A nanobody on a plant C2 domain, mutation by mutation

The most distinctive residue of this site is a glutamate, the only contact here that sits in a helix, at the edge of a patch built mostly from greasy strand and loop residues. The target is a C2 domain-containing protein from flowering plants (Mesangiospermae), and the sequence shown may be only one domain of it.

Target sequence: MVEFVGLIKVNVVRGTNLAIRDVVSSDPYVMLTLGHQSVKTRVIKSSLNPIWNESLLLSIPDSIPPLKLQVYDKDTFTTDDRMGEAEIDIQPLVCAAKAHESSGISEPMQLGRWLASEDNTLGKDSVISLVDGRVRQEMTLRLQNVERGELEIELECVPLSQ

The binder is a nanobody, numbered sequentially along the chain shown.

Starting nanobody: QVQLQESGGGLVQAGDSLRLSCAASGRTISDYYMGWFRQAPGKEREFVAASEPGQLLRDSVKGRFTISRNNAKNTVYLQMNSLKPEDTAVYYCVAVDKDNWGGLVKPSYADYWGQGTQVTVSS

Co-folded model of the target and the binder:
Amino acid sequence: MVEFVGLIKVNVVRGTNLAIRDVVSSDPYVMLTLGHQSVKTRVIKSSLNPIWNESLLLSIPDSIPPLKLQVYDKDTFTTDDRMGEAEIDIQPLVCAAKAHESSGISEPMQLGRWLASEDNTLGKDSVISLVDGRVRQEMTLRLQNVERGELEIELECVPLSQ
Amino acid sequence: QVQLQESGGGLVQAGDSLRLSCAASGRTISDYYMGWFRQAPGKEREFVAASEPGQLLRDSVKGRFTISRNNAKNTVYLQMNSLKPEDTAVYYCVAVDKDNWGGLVKPSYADYWGQGTQVTVSS
């Protein structure tokens, strides 16, 4: 049995209308957690609508845990302030990637769709699609435990063959 | 173009250790994801280890193998302890463009390969 089941690339695209933590603005960064792994984006100074467009690569444990995203305000002299969080179930993406490997289909197509609702963290509908032979998902997330803000990400999964 | 040269393979007894080295030239290894695949006789190439993200190891070698890199020497290492006969294979070093990251786990996507070094473990 392999310790992990594949790789996931998370492109942290942008934040929108983020919370203020430095008087009139914030210096945001995003920390991603998947199982015991944590990685973070660079800090963008003085922006409530940061554009990172920064890709982070993670391995997917065989338990396929949720992907946790935490937004922080970087502070030089004090503990960084929290600017909200979101948690994503990545099992549908991993399942779609595995199913695609066995299908042999190479043409672009929509593989699944998740509707935004009050009961989930999606800010708009999210689609799992096949693009250029790769299984991808775009997501807009309403940040939780914070007064405002959204985070836009793009996910891509490549499963380990065995 | 990065060129990769493995060394350190050989014939050993079960329970022995070996250290494989992969010397890179032409480009710095910091520009790539680096990893190891192996191919046993009659089998397809299979993932063994990658140095990023974090240290990744196939389950059958976890606790026995360690991957490391020395950027100053432009070299990647695979330390193999407690070797078993089922570890017998040709071991390949790979370098993968970061935009083509799937090549770390899928050999058909991997960009640059070494020539391979034979590891044979007798019982």

Structures and outcomes alike are computed: each verdict on binding comes from scoring a predicted interface, and nothing here is measured.

That glutamate is the target's E101, and in the starting model the binder's K106 forms a salt bridge with it. K106 sits in CDR3, as does W101, which covers the target's L7, K9, L57, E156, C157 and V158. V105 and L104, also in CDR3, meet L7, and V105 reaches F4 and L160 as well, beside F47 of the framework. N100 hydrogen-bonds to R134. From CDR2, P53 lies on L7, L57 and L58, L56 on F4 and S59, and D59 on V2. Y33 in CDR1 rests on L57. This design is the first reference; a mutant predicted to bind better replaces it.

If Y33->W and D59->Y were made together, would binding to the target suffer?

Prediction: Yes, binding would suffer badly, and the reference stays. In the reference, Y33 (CDR1) rests on the target's L57 and D59 (CDR2) on V2. The mutant's pose is too uncertain to show what W33 or Y59 would touch. Both new side chains are bulkier, which may crowd the site, but the pair cannot be separated.

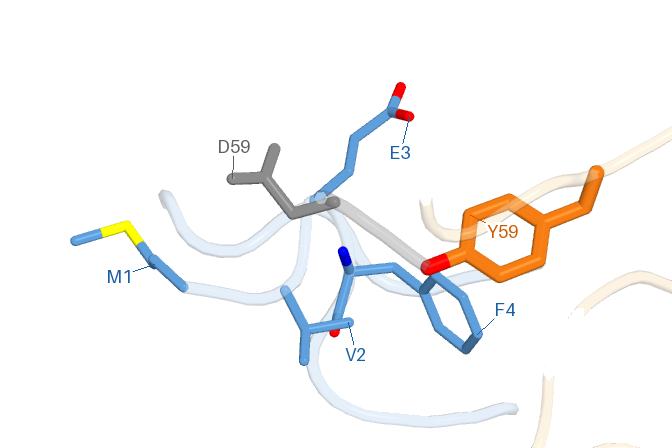
D59->Y near the target's M1, V2, E3 and F4, with the old side chain gray, the new one orange and the target blue, the variant laid onto the earlier design's pose. The close-ups each come from a single predicted structure, whose polar contacts are dashed; the text counts only contacts that most of the models share.

Predict the consequence of P53->N with L56->F for target engagement.

Prediction: Probably weaker engagement, so the reference is unchanged. Both residues are in CDR2. P53 lies against the target's L7, L57 and L58, while L56 covers F4 and S59. No reliable new contacts can be read for N53 or F56. Polar asparagine is probably a poorer partner for leucines, though either mutation could be responsible.

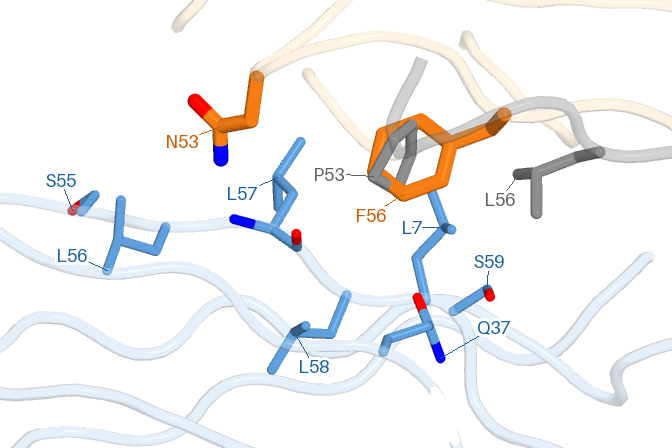
P53->N and L56->F, with the target's L7, L57, L58 and S59 among the residues drawn.

Does the pair L57->M and W101->Q favour binding or disfavour it?

Prediction: Disfavours it, strongly; neither mutation is kept. The binder's L57 (CDR2) only grazes the target's F4, whereas W101 (CDR3) spreads over L7, K9, L57, E156, C157 and V158. The replacements have no dependable modelled placement. Glutamine is smaller, polar and not aromatic, so losing the tryptophan's broad contact is the likelier cause, but the pair does not prove it.

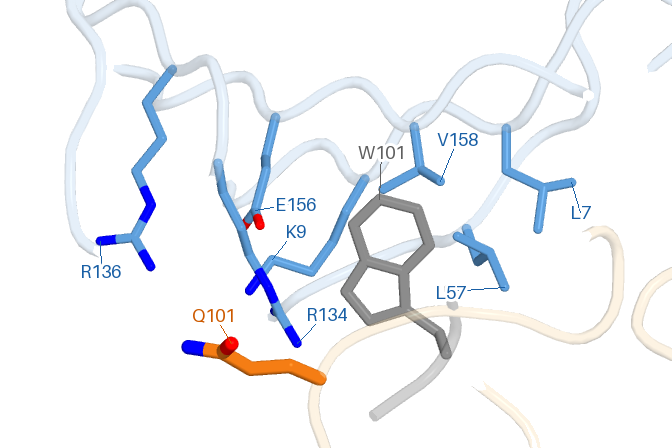
W101->Q near the target's L7, K9, L57, E156 and V158, laid onto the earlier design's pose.

If P53->G and L57->K were made together, would binding to the target suffer?

Prediction: Yes, binding would suffer, and the reference stands. Both positions are in CDR2. P53 touches the target's L7, L57 and L58; the binder's L57 has only a marginal contact with F4. The model does not settle where G53 and K57 go. Glycine has no side chain to cover the leucines, a plausible cause, but the new lysine may share the blame.

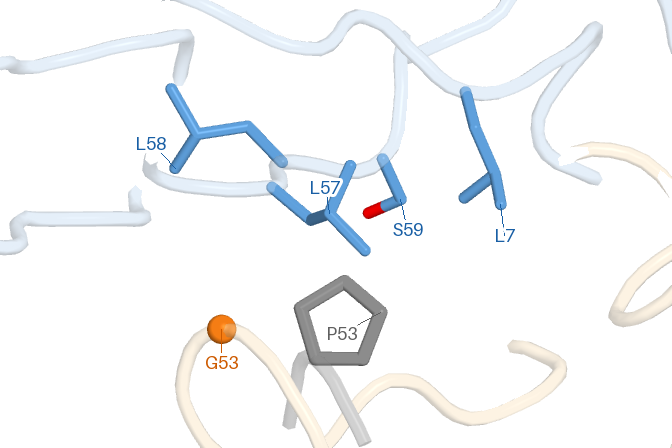
P53->G near the target's L7, L57, L58 and S59.

Predict the consequence of D59->S for target engagement.

Prediction: Probably stronger engagement, and S59 enters the reference. In CDR2, D59 contacts the target's V2; the new S59 contacts E3 instead. Aspartate and E3 are both negatively charged, so removing the binder's charge probably eases repulsion there.

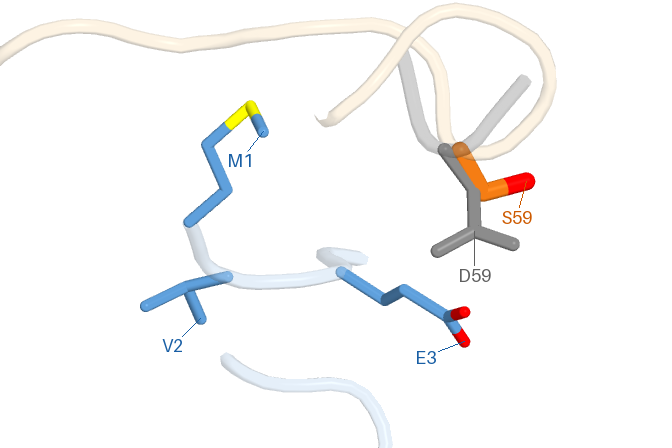
D59->S near the target's M1, V2 and E3.

Does V105->I favour binding or disfavour it?

Prediction: Favours it, and I105 joins the reference. V105, in CDR3, lies on the target's F4, L7 and L160. I105 keeps all three and adds G6 and V158. Isoleucine is slightly larger and just as greasy, so the likely gain is fuller hydrophobic cover.

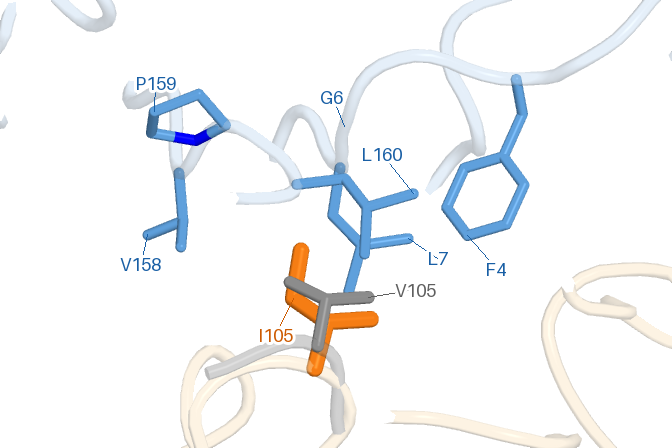
V105->I near the target's F4, G6, L7, V158 and L160.

If L56->F were made and position 105 returned to valine by I105->V, would binding to the target suffer?

Prediction: Yes, binding would suffer; the reference keeps L56 and I105. In CDR2, F56 holds the target's F4 and S59 and adds L7. In CDR3, V105 keeps only L7 and L160, giving up F4, G6 and V158. The smaller valine probably costs something, in line with the gain from V105->I, but this mutant alone cannot divide the loss.

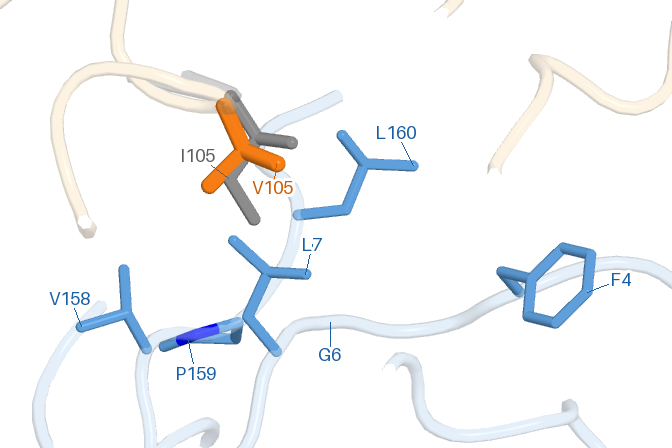
I105->V near the target's F4, G6, L7, V158 and L160.

Predict the consequence of L56->F alone for target engagement.

Prediction: Probably weaker engagement, so L56 remains. Again F56 holds F4 and S59 and gains L7 on the target. Meanwhile K62, in the binder's framework, loses its contact with M1. The ring's extra bulk may disturb the fit nearby, but the contacts at position 56 itself do not explain the loss.

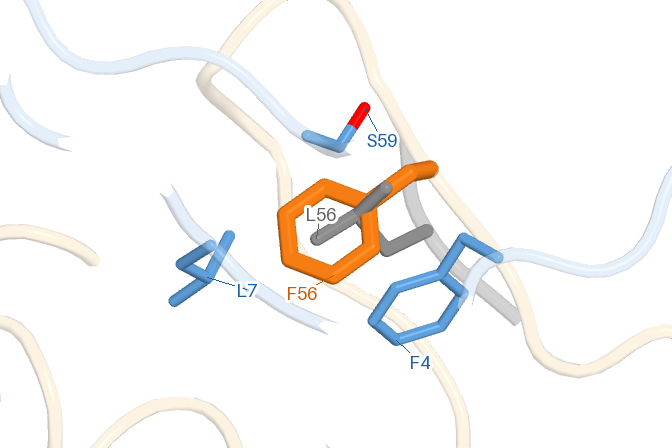
L56->F near the target's F4, L7 and S59.

Does the pair L57->V and L104->I favour binding or disfavour it?

Prediction: Favours it, and both mutations are carried forward. In CDR2, V57 still just brushes the target's F4, as L57 did. In CDR3, I104 still rests on L7, as L104 did. The changes swap one greasy side chain for another, and the contacts explain neither the gain nor which mutation brings it.

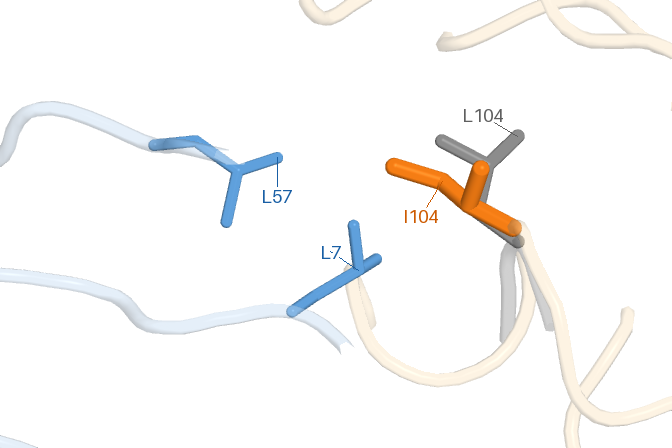
L104->I near the target's L7 and L57.

If Y33->S were made, would binding to the target suffer?

Prediction: Yes, binding would suffer badly, and Y33 stays in the reference. From CDR1, Y33 lies against the target's L57. S33 has no position firm enough to interpret. Serine is small and lacks the aromatic ring, so it probably leaves that leucine poorly covered.

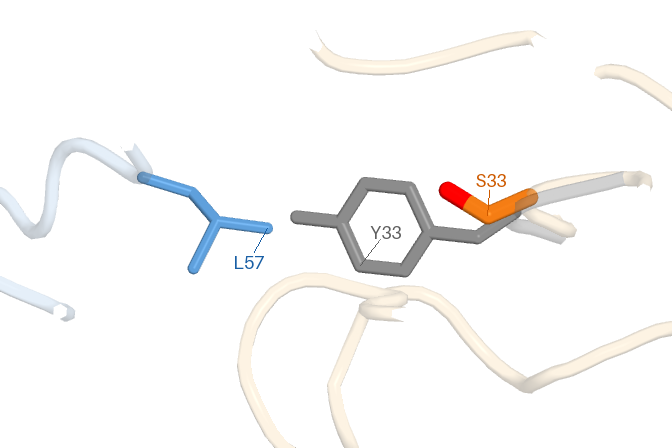
Y33->S near the target's L57, laid onto the earlier design's pose.

Predict the consequence of Y33->F with I105->P for target engagement.

Prediction: Probably much weaker engagement; the reference is untouched. Y33 (CDR1) meets the target's L57, and I105 (CDR3) covers F4, G6, L7, V158 and L160. The mutant's contacts cannot be read with confidence. Proline restricts the backbone and may upset CDR3, but the loss of tyrosine's hydroxyl could also matter.

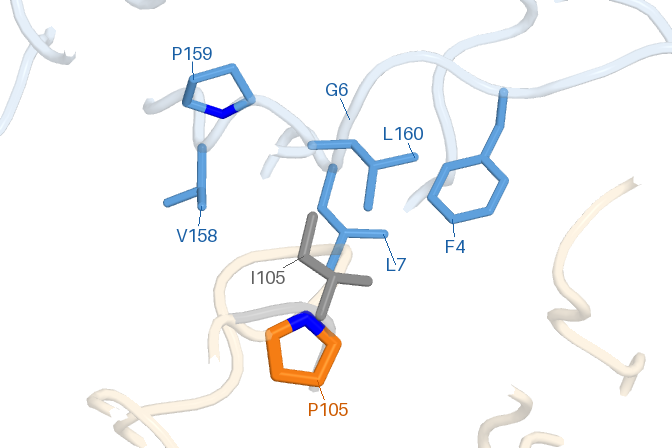
I105->P near the target's F4, G6, L7, V158 and L160, laid onto the earlier design's pose.

Does G102->S favour binding or disfavour it?

Prediction: Neither, it seems, and G102 is retained. This CDR3 glycine skims the target's V158, and S102 makes fuller contact with it. Elsewhere, F47 gains L160 and K62 gains a hydrogen bond to the backbone of V2, while W101 loses C157. Gains and loss may offset one another, but the contacts do not settle it.

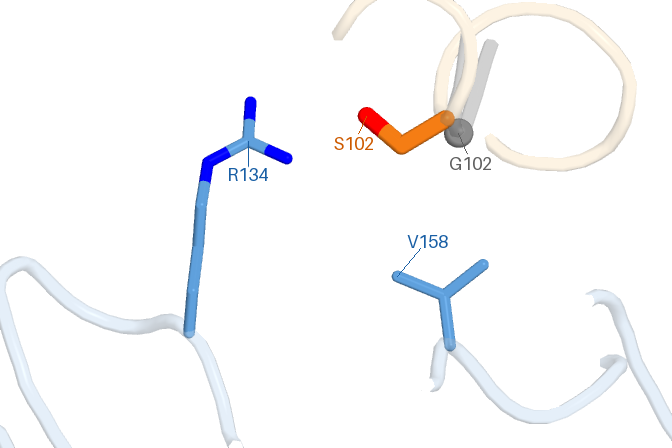
G102->S near the target's R134 and V158.

If P53->E were made, would binding to the target suffer?

Prediction: Yes, binding would suffer badly, so P53 stays. In the current reference this CDR2 proline touches the target's L7, L57, L58 and S59. No trustworthy placement emerges for E53. A negative charge is probably unwelcome among those leucines.

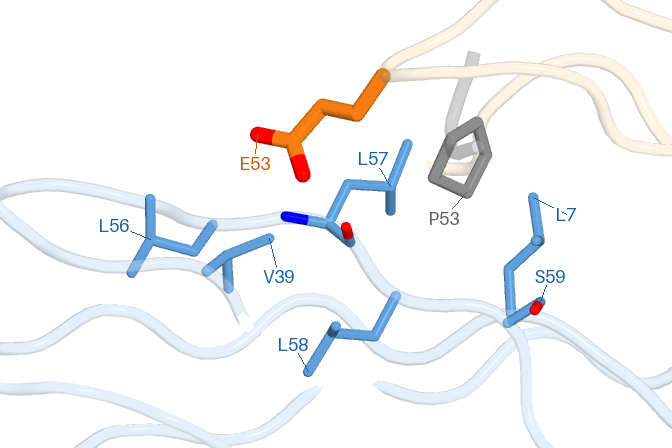
P53->E, with the target's L7, L57, L58 and S59 among the residues drawn, laid onto the earlier design's pose.

Predict the consequence of L56->Y for target engagement.

Prediction: Probably much weaker engagement, and L56 is kept. Y56, in CDR2, retains the target's F4 and S59 and adds L7, the same contacts F56 makes. More contact again fails to mean better predicted binding. A bulky aromatic ring seems ill suited here, though the contacts do not show why.

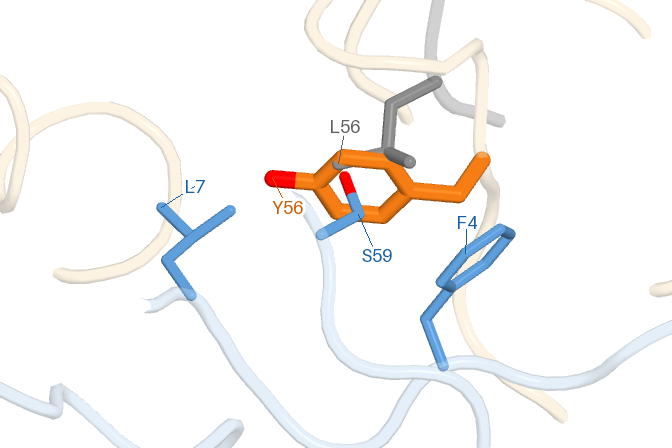
L56->Y near the target's F4, L7 and S59.

Does R58->L favour binding or disfavour it?

Prediction: Neither, it seems, and R58 remains. This CDR2 residue has no lasting contact with the target, either as arginine or as leucine. With no contact to lose or gain, little change is unsurprising.

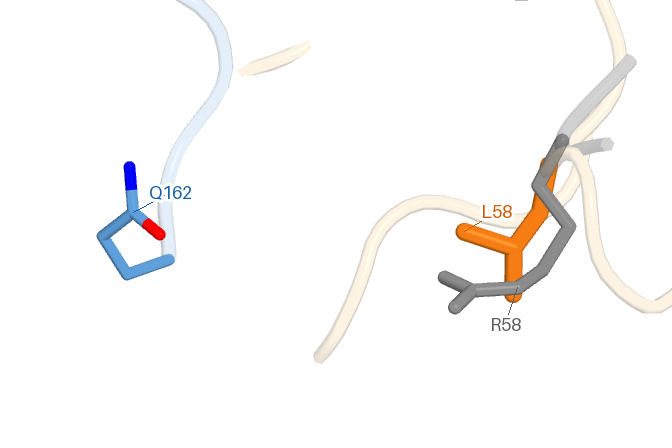
R58->L near the target's Q162.

If N100->D and G102->A were made together, would binding to the target suffer?

Prediction: No, binding would actually improve, and both CDR3 mutations enter the reference. N100 has lost its starting bond to R134 by this stage, and D100 makes no steady contact either. A102 rests more fully on the target's V158 than G102 did. F47 gains L160, and K62 gains a hydrogen bond to the backbone of V2. G102->S brought those same gains without a predicted benefit, so they do not explain this one, and the credit stays shared.

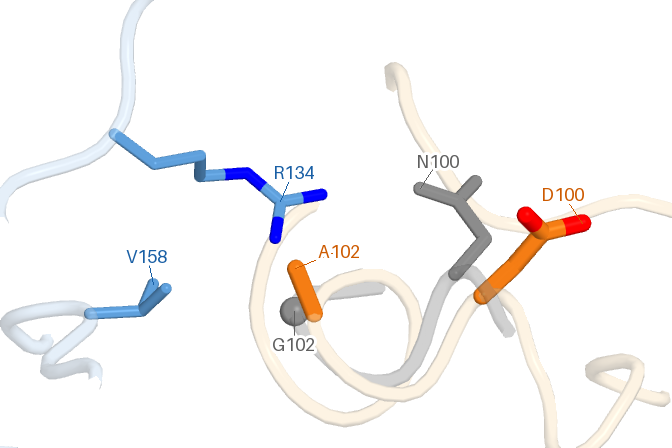
N100->D and G102->A near the target's R134 and V158.

Predict the consequence of Y33->S with L56->E for target engagement.

Prediction: Probably weaker engagement, and the reference holds. S33, in CDR1, loses the contact Y33 made with the target's L57. E56, in CDR2, still touches F4 and S59 and adds a hydrogen bond to S59. The lost tyrosine contact is a likely cause, since Y33->S alone was also predicted to hurt; the effect of E56 remains unresolved.

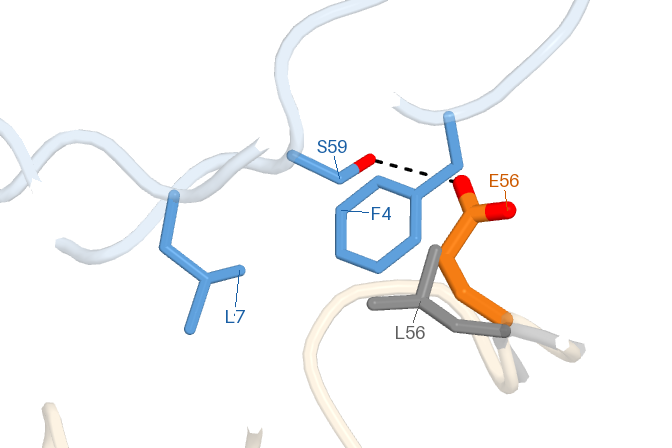
L56->E near the target's F4, L7 and S59.

The best design overall is therefore the reference carrying L57->V, D59->S, N100->D, G102->A, L104->I and V105->I. It is predicted to bind far better than the starting nanobody, through a confidently modelled interface.

Final nanobody: QVQLQESGGGLVQAGDSLRLSCAASGRTISDYYMGWFRQAPGKEREFVAASEPGQLVRSSVKGRFTISRNNAKNTVYLQMNSLKPEDTAVYYCVAVDKDDWAGIIKPSYADYWGQGTQVTVSS

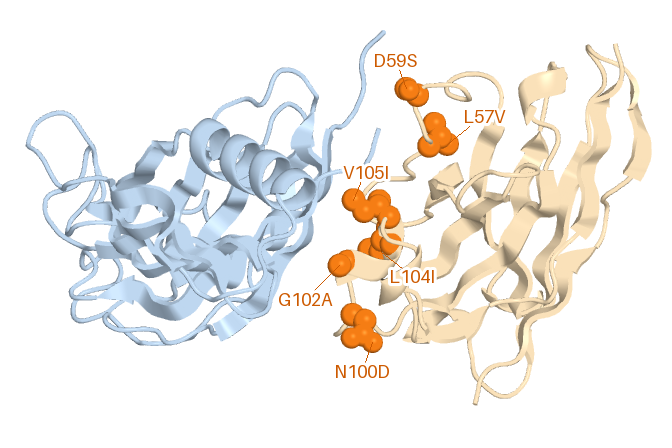
The whole final complex, with the target pale blue, the binder pale orange and the side chains that differ from the start shown as orange spheres.

What does this target want from a binder? The predictions favor greasy, well-fitted cover over the target's F4, L7, L57, V158 and L160. At binder position 105, isoleucine is preferred to valine. Position 53 is best left as proline: glutamate alone is predicted to hurt badly, and asparagine and glycine fare poorly in pairs. Position 56 favors leucine over phenylalanine or tyrosine, even though the rings touch more.

Tyrosine suits position 33. Serine is clearly disfavoured there, while tryptophan and phenylalanine were tried only alongside other mutations. W101 looks important for its broad contact, but its one replacement was also paired. Near the target's E3, serine at position 59 is favored over a negative charge. K106 suits E101 by opposite charge, and F47 covers F4 and L160; neither was varied, so their value rests on the modelled contacts.

The gains at 57 with 104, and at 100 with 102, belong to pairs. What to avoid is charge against the leucines, lost cover over L57, and the assumption that more contacts always mean stronger predicted binding.